# Reading the interface between a nanobody and ThiS

A loop glutamine on ThiS, a thiamine biosynthesis protein from Gammaproteobacteria, sits where our starting nanobody's framework and binding loops (CDRs) converge.

Target sequence: MDKIEFILNDKEELIEQNSSLLLLIKRKKIQERNIAIEVNQKIIPKSEWNDFKIKQNDIIEVVTAIGGG

Starting nanobody: QVQLQESGGGLVQAGGSLRLSCAASGNTFSIDRYGWYRQAPGKERELVASITSKGYAYYADSVKGRFTISRDNAKNTVYLQMNSLKPEDTAVYYCAARDRDYVYDGSYNQPGYRYWGQGTQVTVSS

Every structure and binding outcome here is a computer prediction, not a measurement. Residues are numbered sequentially along each chain, not by an antibody scheme.

That glutamine, target Q41, is surrounded by binder R33, L47, S50, P111 and Y113. Nearby, binder R33 and R98 form salt bridges with target E38 and E61. CDR2 meets target D10, while CDR3 follows the target strand from V63 to I66. Each mutant is made from the running best and compared with it.

## CDR2 and the glutamine's neighbors

What would you expect Y56K, in CDR2, to do to binding strength?

Result: It is predicted to weaken it. Binder Y56 lies against target I7, D10 and E12 and hydrogen-bonds to E12. Lysine might seem to suit those acids, but the mutant cannot be placed reliably on the target, suggesting that charge is no substitute for the ring.

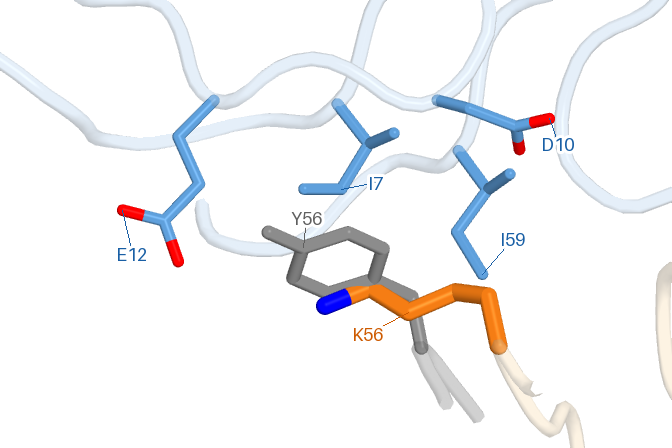
Binder Y56K near target I7, D10, E12 and I59, with the old side chain in gray, the new in orange and the target's residues in blue. Throughout, dashed lines are the polar contacts of just the one model drawn; the discussion ignores those that don't recur across predictions.

Would you expect P111V, in CDR3, to help the binder engage ThiS?

Result: No, predicted engagement seems unaffected. Proline rests against target Q41, whereas valine only grazes it, so that contact appears to contribute little. Proline stays.

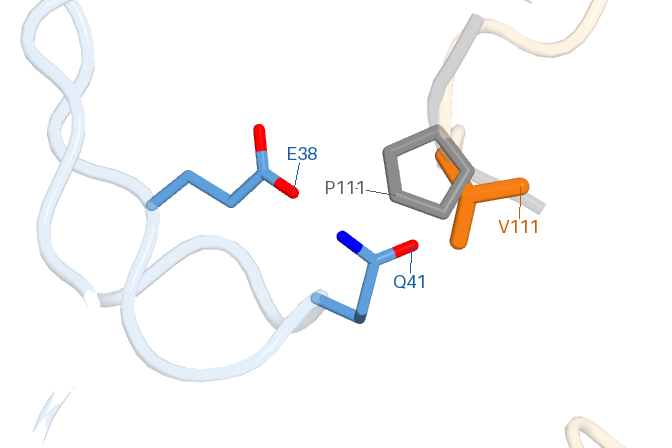
Binder P111V beside target E38 and Q41.

Is the CDR2 mutant S53F a poorer binder than the running best?

Result: No, it is predicted to be better, and S53F is carried forward. Serine's hydrogen bond to target D10 disappears, and phenylalanine hardly reaches that residue. The contacts do not explain the gain.

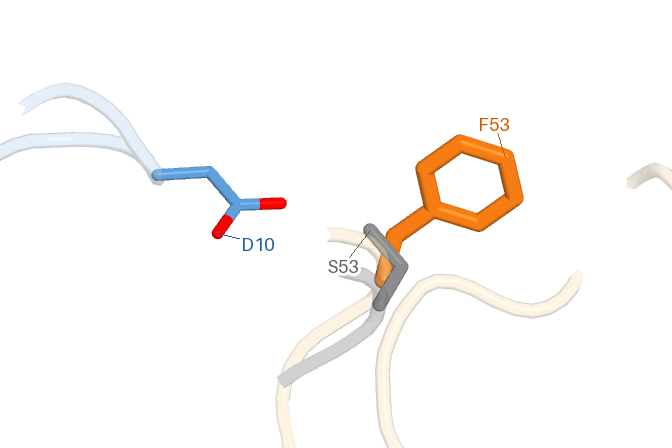
Binder S53F beside target D10.

If you tried S50G and Y58G together in CDR2, what would you anticipate for binding?

Result: A predicted decline. Binder S50 sits against target Q41, and binder Y58 against target N40. The glycines merely brush target Q41 and I59, respectively. Lost packing or a floppier backbone could be responsible, through either mutation or both.

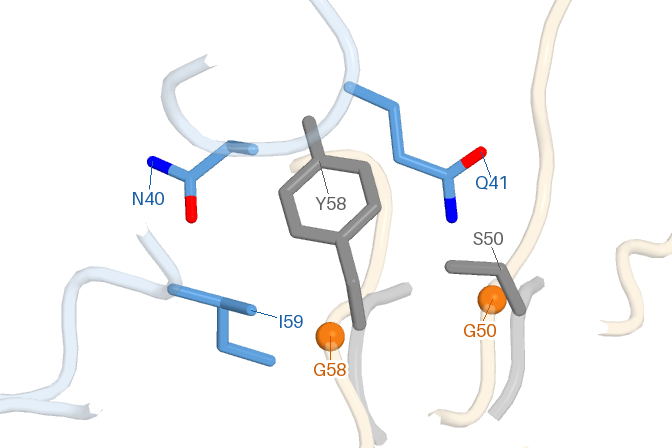
Binder S50G and Y58G with target N40, Q41 and I59.

What might A57V, also in CDR2, do to binding strength?

Result: Weaken it, according to the prediction. Alanine and valine both make only glancing contact with target I59, so the contacts offer no explanation. Perhaps a branched side chain fits this stretch of backbone poorly.

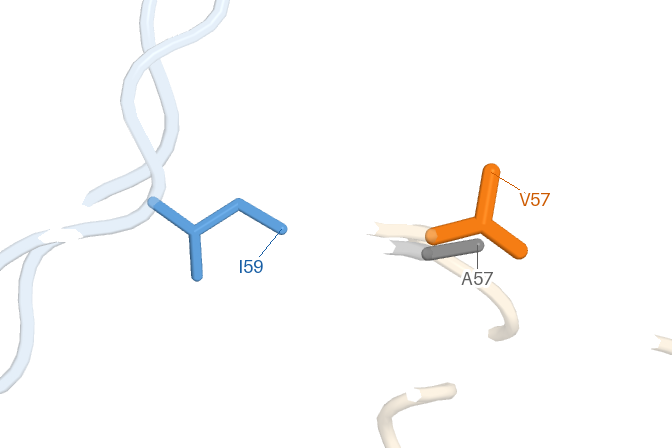
Binder A57V near target I59.

Should Y58D help the binder engage its target?

Result: No, it is expected to hinder engagement. Aspartate still meets target N40, and binder Y56 even gains contact with target I59. A small, negative side chain is plausibly a poor replacement for a ring on this acid-rich face.

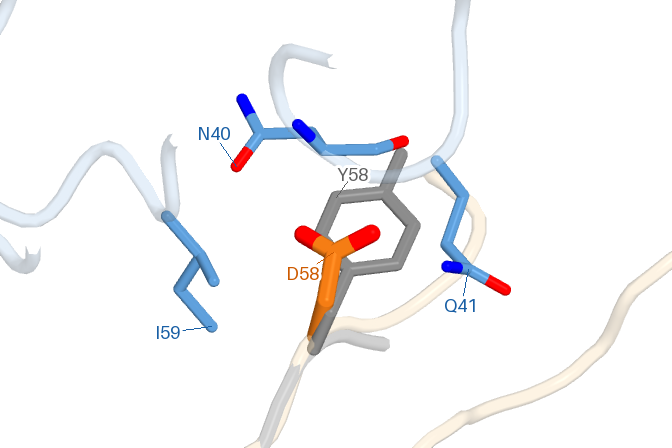
Binder Y58D with target N40, Q41 and I59.

Does the CDR2 pair S50N and K54T make a poorer binder than the running best?

Result: Yes, a far poorer one in the prediction. Beforehand, binder S50 nestles against target Q41, while binder K54 contacts target D10 through packing and a backbone hydrogen bond. The mutant has no dependable modelled arrangement. Crowding at Q41 and lost positive charge near D10 are both possible causes.

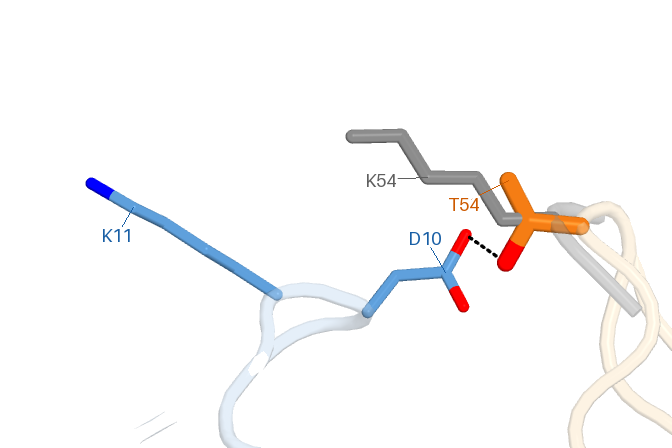
Binder K54T near target D10 and K11.

What outcome would you anticipate from Y56S in CDR2 with Y113L in CDR3?

Result: A large decline in predicted binding. Binder S56 keeps contact with target I7 but loses D10 and E12, and binder L113 gives up the hydrogen bond and close fit to target Q41. New contacts, from binder Y37 to target Q41 and binder Y58 to target I59, apparently cannot compensate. Each tyrosine's share of the loss is unknown.

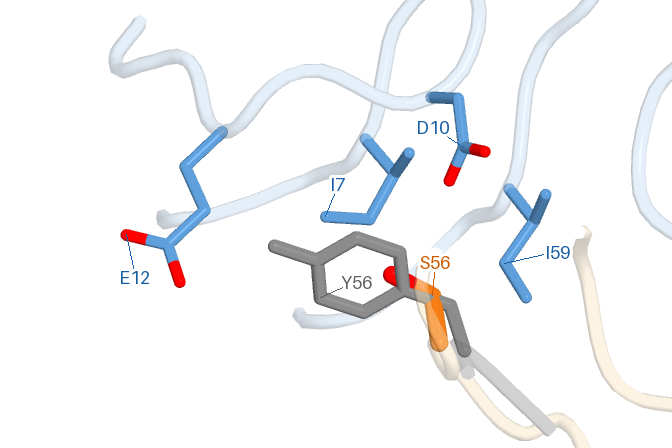
Binder Y56S with target I7, D10, E12 and I59.

## The target's C-terminal strand and D10 loop

What would you expect G106L, in CDR3, to do to binding strength?

Result: It is predicted to strengthen it, and G106L joins the running best. Glycine has no lasting target contact. Leucine settles against target A65 and G68, and its backbone hydrogen-bonds to that of target I66. Elsewhere, binder F53 gains a backbone hydrogen bond to target D10, while binder Y102 and Y104 lose contact with target V63 and A36, respectively. Longer strand pairing and added nonpolar packing probably outweigh those losses.

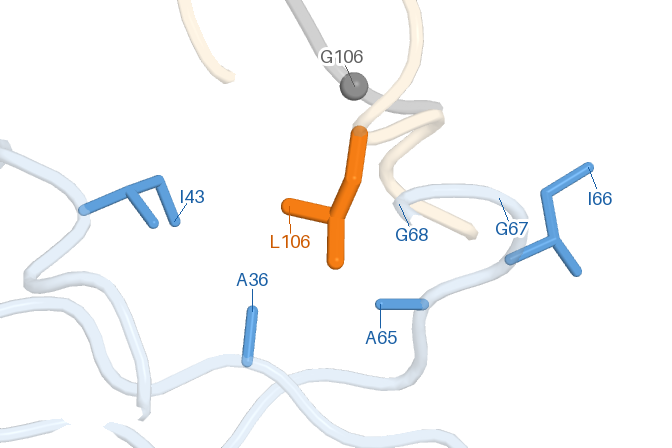
Binder G106L with target A36, I43 and A65 through G68.

Would T52V, in CDR2, help the binder engage ThiS?

Result: No, it is predicted to hinder engagement. Valine swaps threonine's hydroxyl for a methyl, so it touches target D10 but cannot hydrogen-bond to it. That is the likeliest cost, although other contacts shift too: binder R33 and S50 gain hydrogen bonds to target Q41, while binder L106 and Y113 lose some packing.

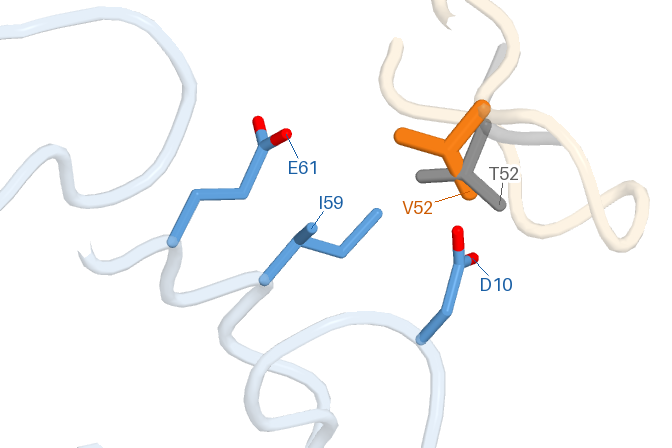
Binder T52V with target D10, I59 and E61.

Is the mutant with K54M in CDR2 and Y102L in CDR3 a poorer binder than the running best?

Result: Yes, it is predicted to be far poorer. Methionine preserves the packing and backbone hydrogen bond at target D10, and leucine, like tyrosine, only skims target T64. Binder R33 even gains a salt bridge to target E38. The contacts leave the drop unexplained, though lost positive charge near D10 may contribute.

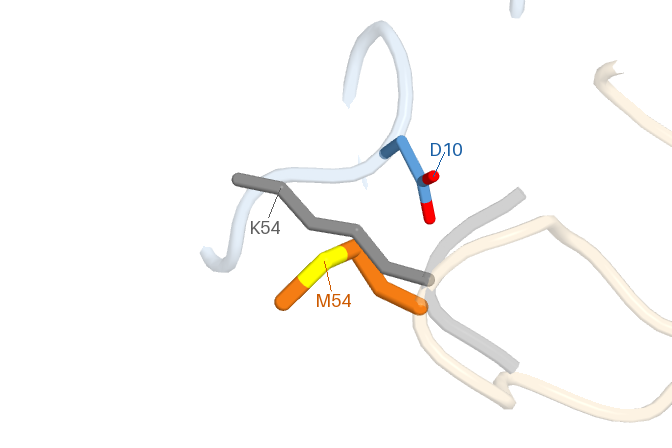
Binder K54M beside target D10.

If you tried V103I in CDR3, what would you anticipate?

Result: Essentially no change in predicted binding. Both side chains lie along target T64, A65 and I66, so the extra carbon seems tolerated without adding anything. Valine stays.

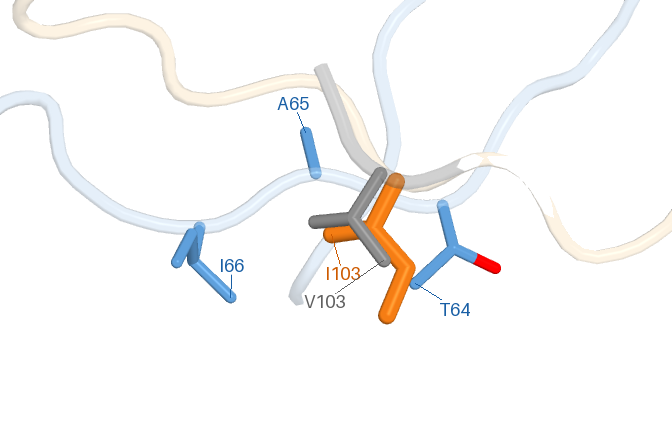
Binder V103I along target T64, A65 and I66.

## Around target N40 and I59

What might Y58W do to the strength of binding?

Result: It is expected to weaken it. Tryptophan retains contact with target N40 and reaches Q41, but binder S50 and Y113 lose their packing against that glutamine. The larger ring may be displacing useful neighbors.

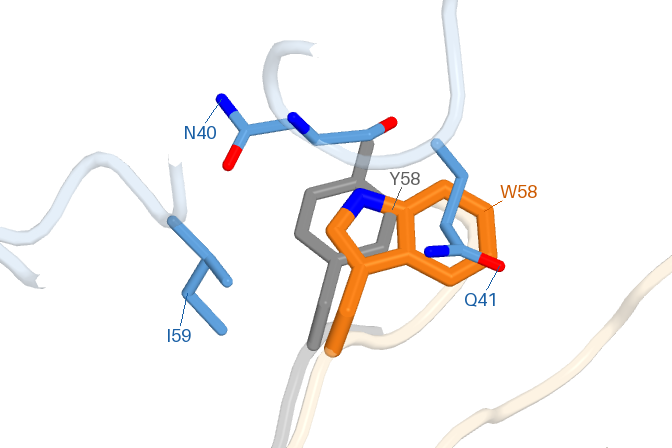
Binder Y58W with target N40, Q41 and I59.

Would you expect A57I to help engagement?

Result: No, it is predicted to hinder it greatly. Like alanine, isoleucine scarcely meets target I59. However, binder F53 and K54 lose their backbone hydrogen bonds to target D10, and binder Y56 loses its bond to target E12, while binder R33 and S50 gain polar contacts. Together with A57V, this suggests that branched bulk here distorts CDR2.

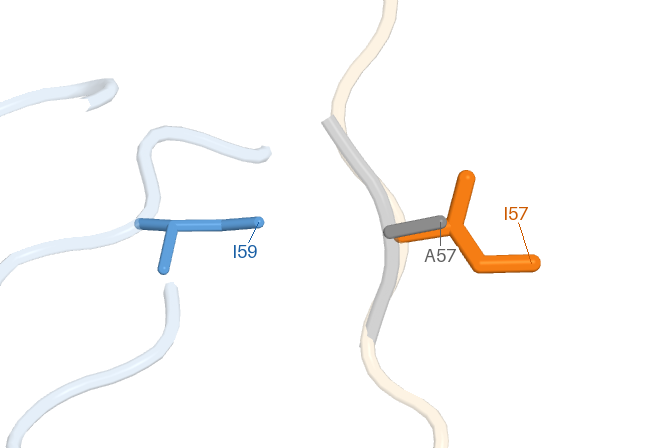
Binder A57I near target I59.

With S53F and G106L now in place, does Y56K give a poorer binder than the running best?

Result: Yes, predicted binding is far poorer. Once tyrosine's fit against target I7, D10 and E12 is removed, the model again finds no convincing placement. The ring and its hydroxyl appear to suit this mixed nonpolar and acidic patch better than lysine in either background.

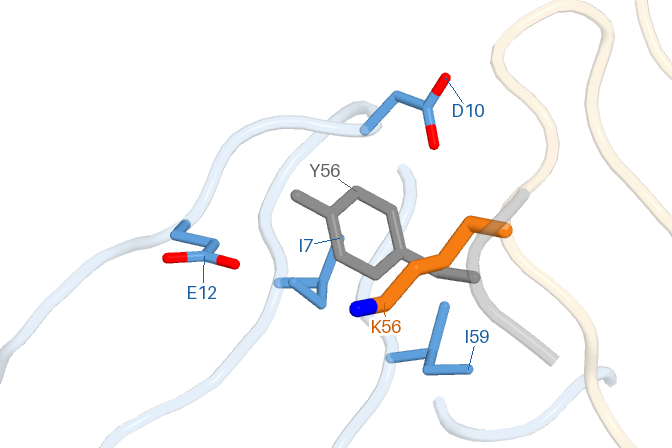
Binder Y56K with target I7, D10, E12 and I59.

What would you anticipate from combining D32K in CDR1 with Y58F in CDR2?

Result: An improvement in predicted binding, and both mutations are kept. Binder D32 has no persistent contact in the running best, and K32 only brushes target V62. Binder F58 still rests against target N40 without the hydroxyl. Reversing the charge may suit the acidic surface, since D32 lies near target E61 in the starting design, but neither mutation is tested alone.

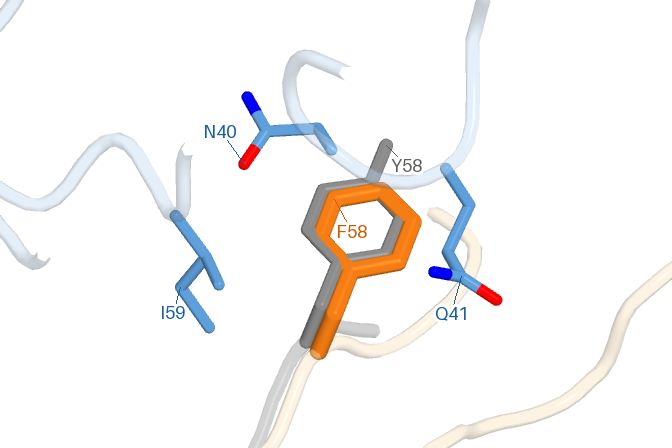
Binder Y58F with target N40, Q41 and I59.

## CDR3 tyrosines at the strand and the glutamine

What would you expect Y104G to do to binding strength?

Result: It is predicted to weaken it sharply. Binder Y104 leans on target I43 and A65 and pairs its backbone with target T64 and I66. Glycine retains only a faint touch on I66. Binder L106 and P111 find new packing, but L106 loses its backbone bond, and binder V103 and D105 shed strand contacts. The ring probably helps hold CDR3 in position for pairing.

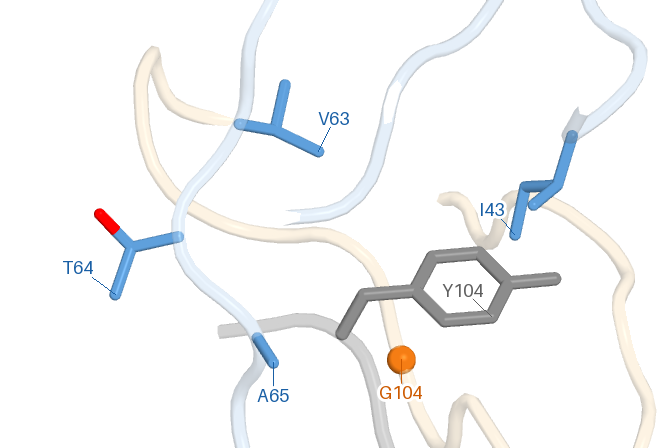
Binder Y104G with target I43, V63, T64 and A65.

Would Y113K help the binder engage the target?

Result: No, it is expected to hinder engagement severely. Binder Y113 both covers target Q41 and hydrogen-bonds to it, and the lysine mutant yields no trustworthy bound structure. A flexible, charged chain presumably cannot stand in for a flat ring against the neutral amide.

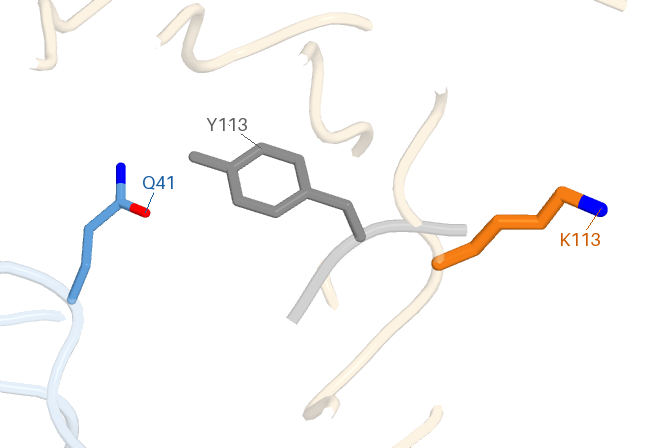
Binder Y113K beside target Q41.

## The whole interface

The overall best design carries D32K, S53F, Y58F and G106L. It is predicted to bind far better than the starting nanobody, with a confidently modelled interface.

Final sequence: QVQLQESGGGLVQAGGSLRLSCAASGNTFSIKRYGWYRQAPGKERELVASITFKGYAFYADSVKGRFTISRDNAKNTVYLQMNSLKPEDTAVYYCAARDRDYVYDLSYNQPGYRYWGQGTQVTVSS

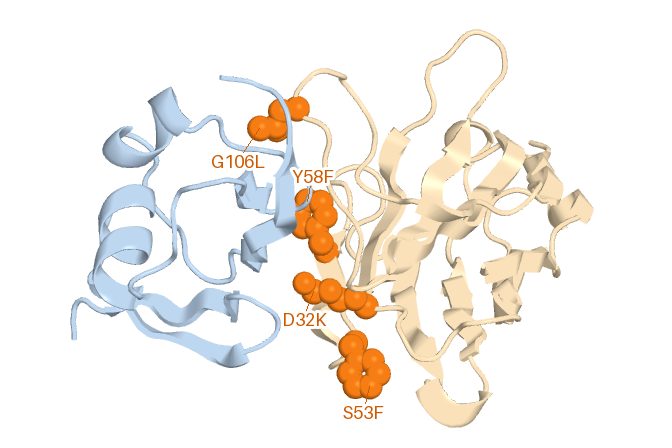
The final complex, with the target in pale blue, the binder in pale orange and the side chains that differ from the start as orange spheres.

Along the target's T64 to I66 strand, the predictions favor backbone pairing supported by nonpolar packing: valine or isoleucine at binder position 103, tyrosine at 104 and leucine at 106. Around target D10 and E12, they favor a hydrogen-bonding threonine at binder position 52 and tyrosine at 56, with a small alanine at 57. Phenylalanine is preferred to serine at 53, for unclear reasons.

At target N40 and Q41, the favored binder residues are a single aromatic ring at 58 and tyrosine at 113. Binder S50 and K54 look worth keeping, although that evidence comes only from double mutants. Binder R33 and R98, never mutated here, supply the salt bridges to the target's glutamates.

The predictions argue against lysine at binder positions 56 and 113, glycine at 104, valine at 52, branched side chains at 57, and aspartate or tryptophan at 58. Acidic as this face of ThiS is, they do not favor adding positive charge at the cost of a well-seated ring.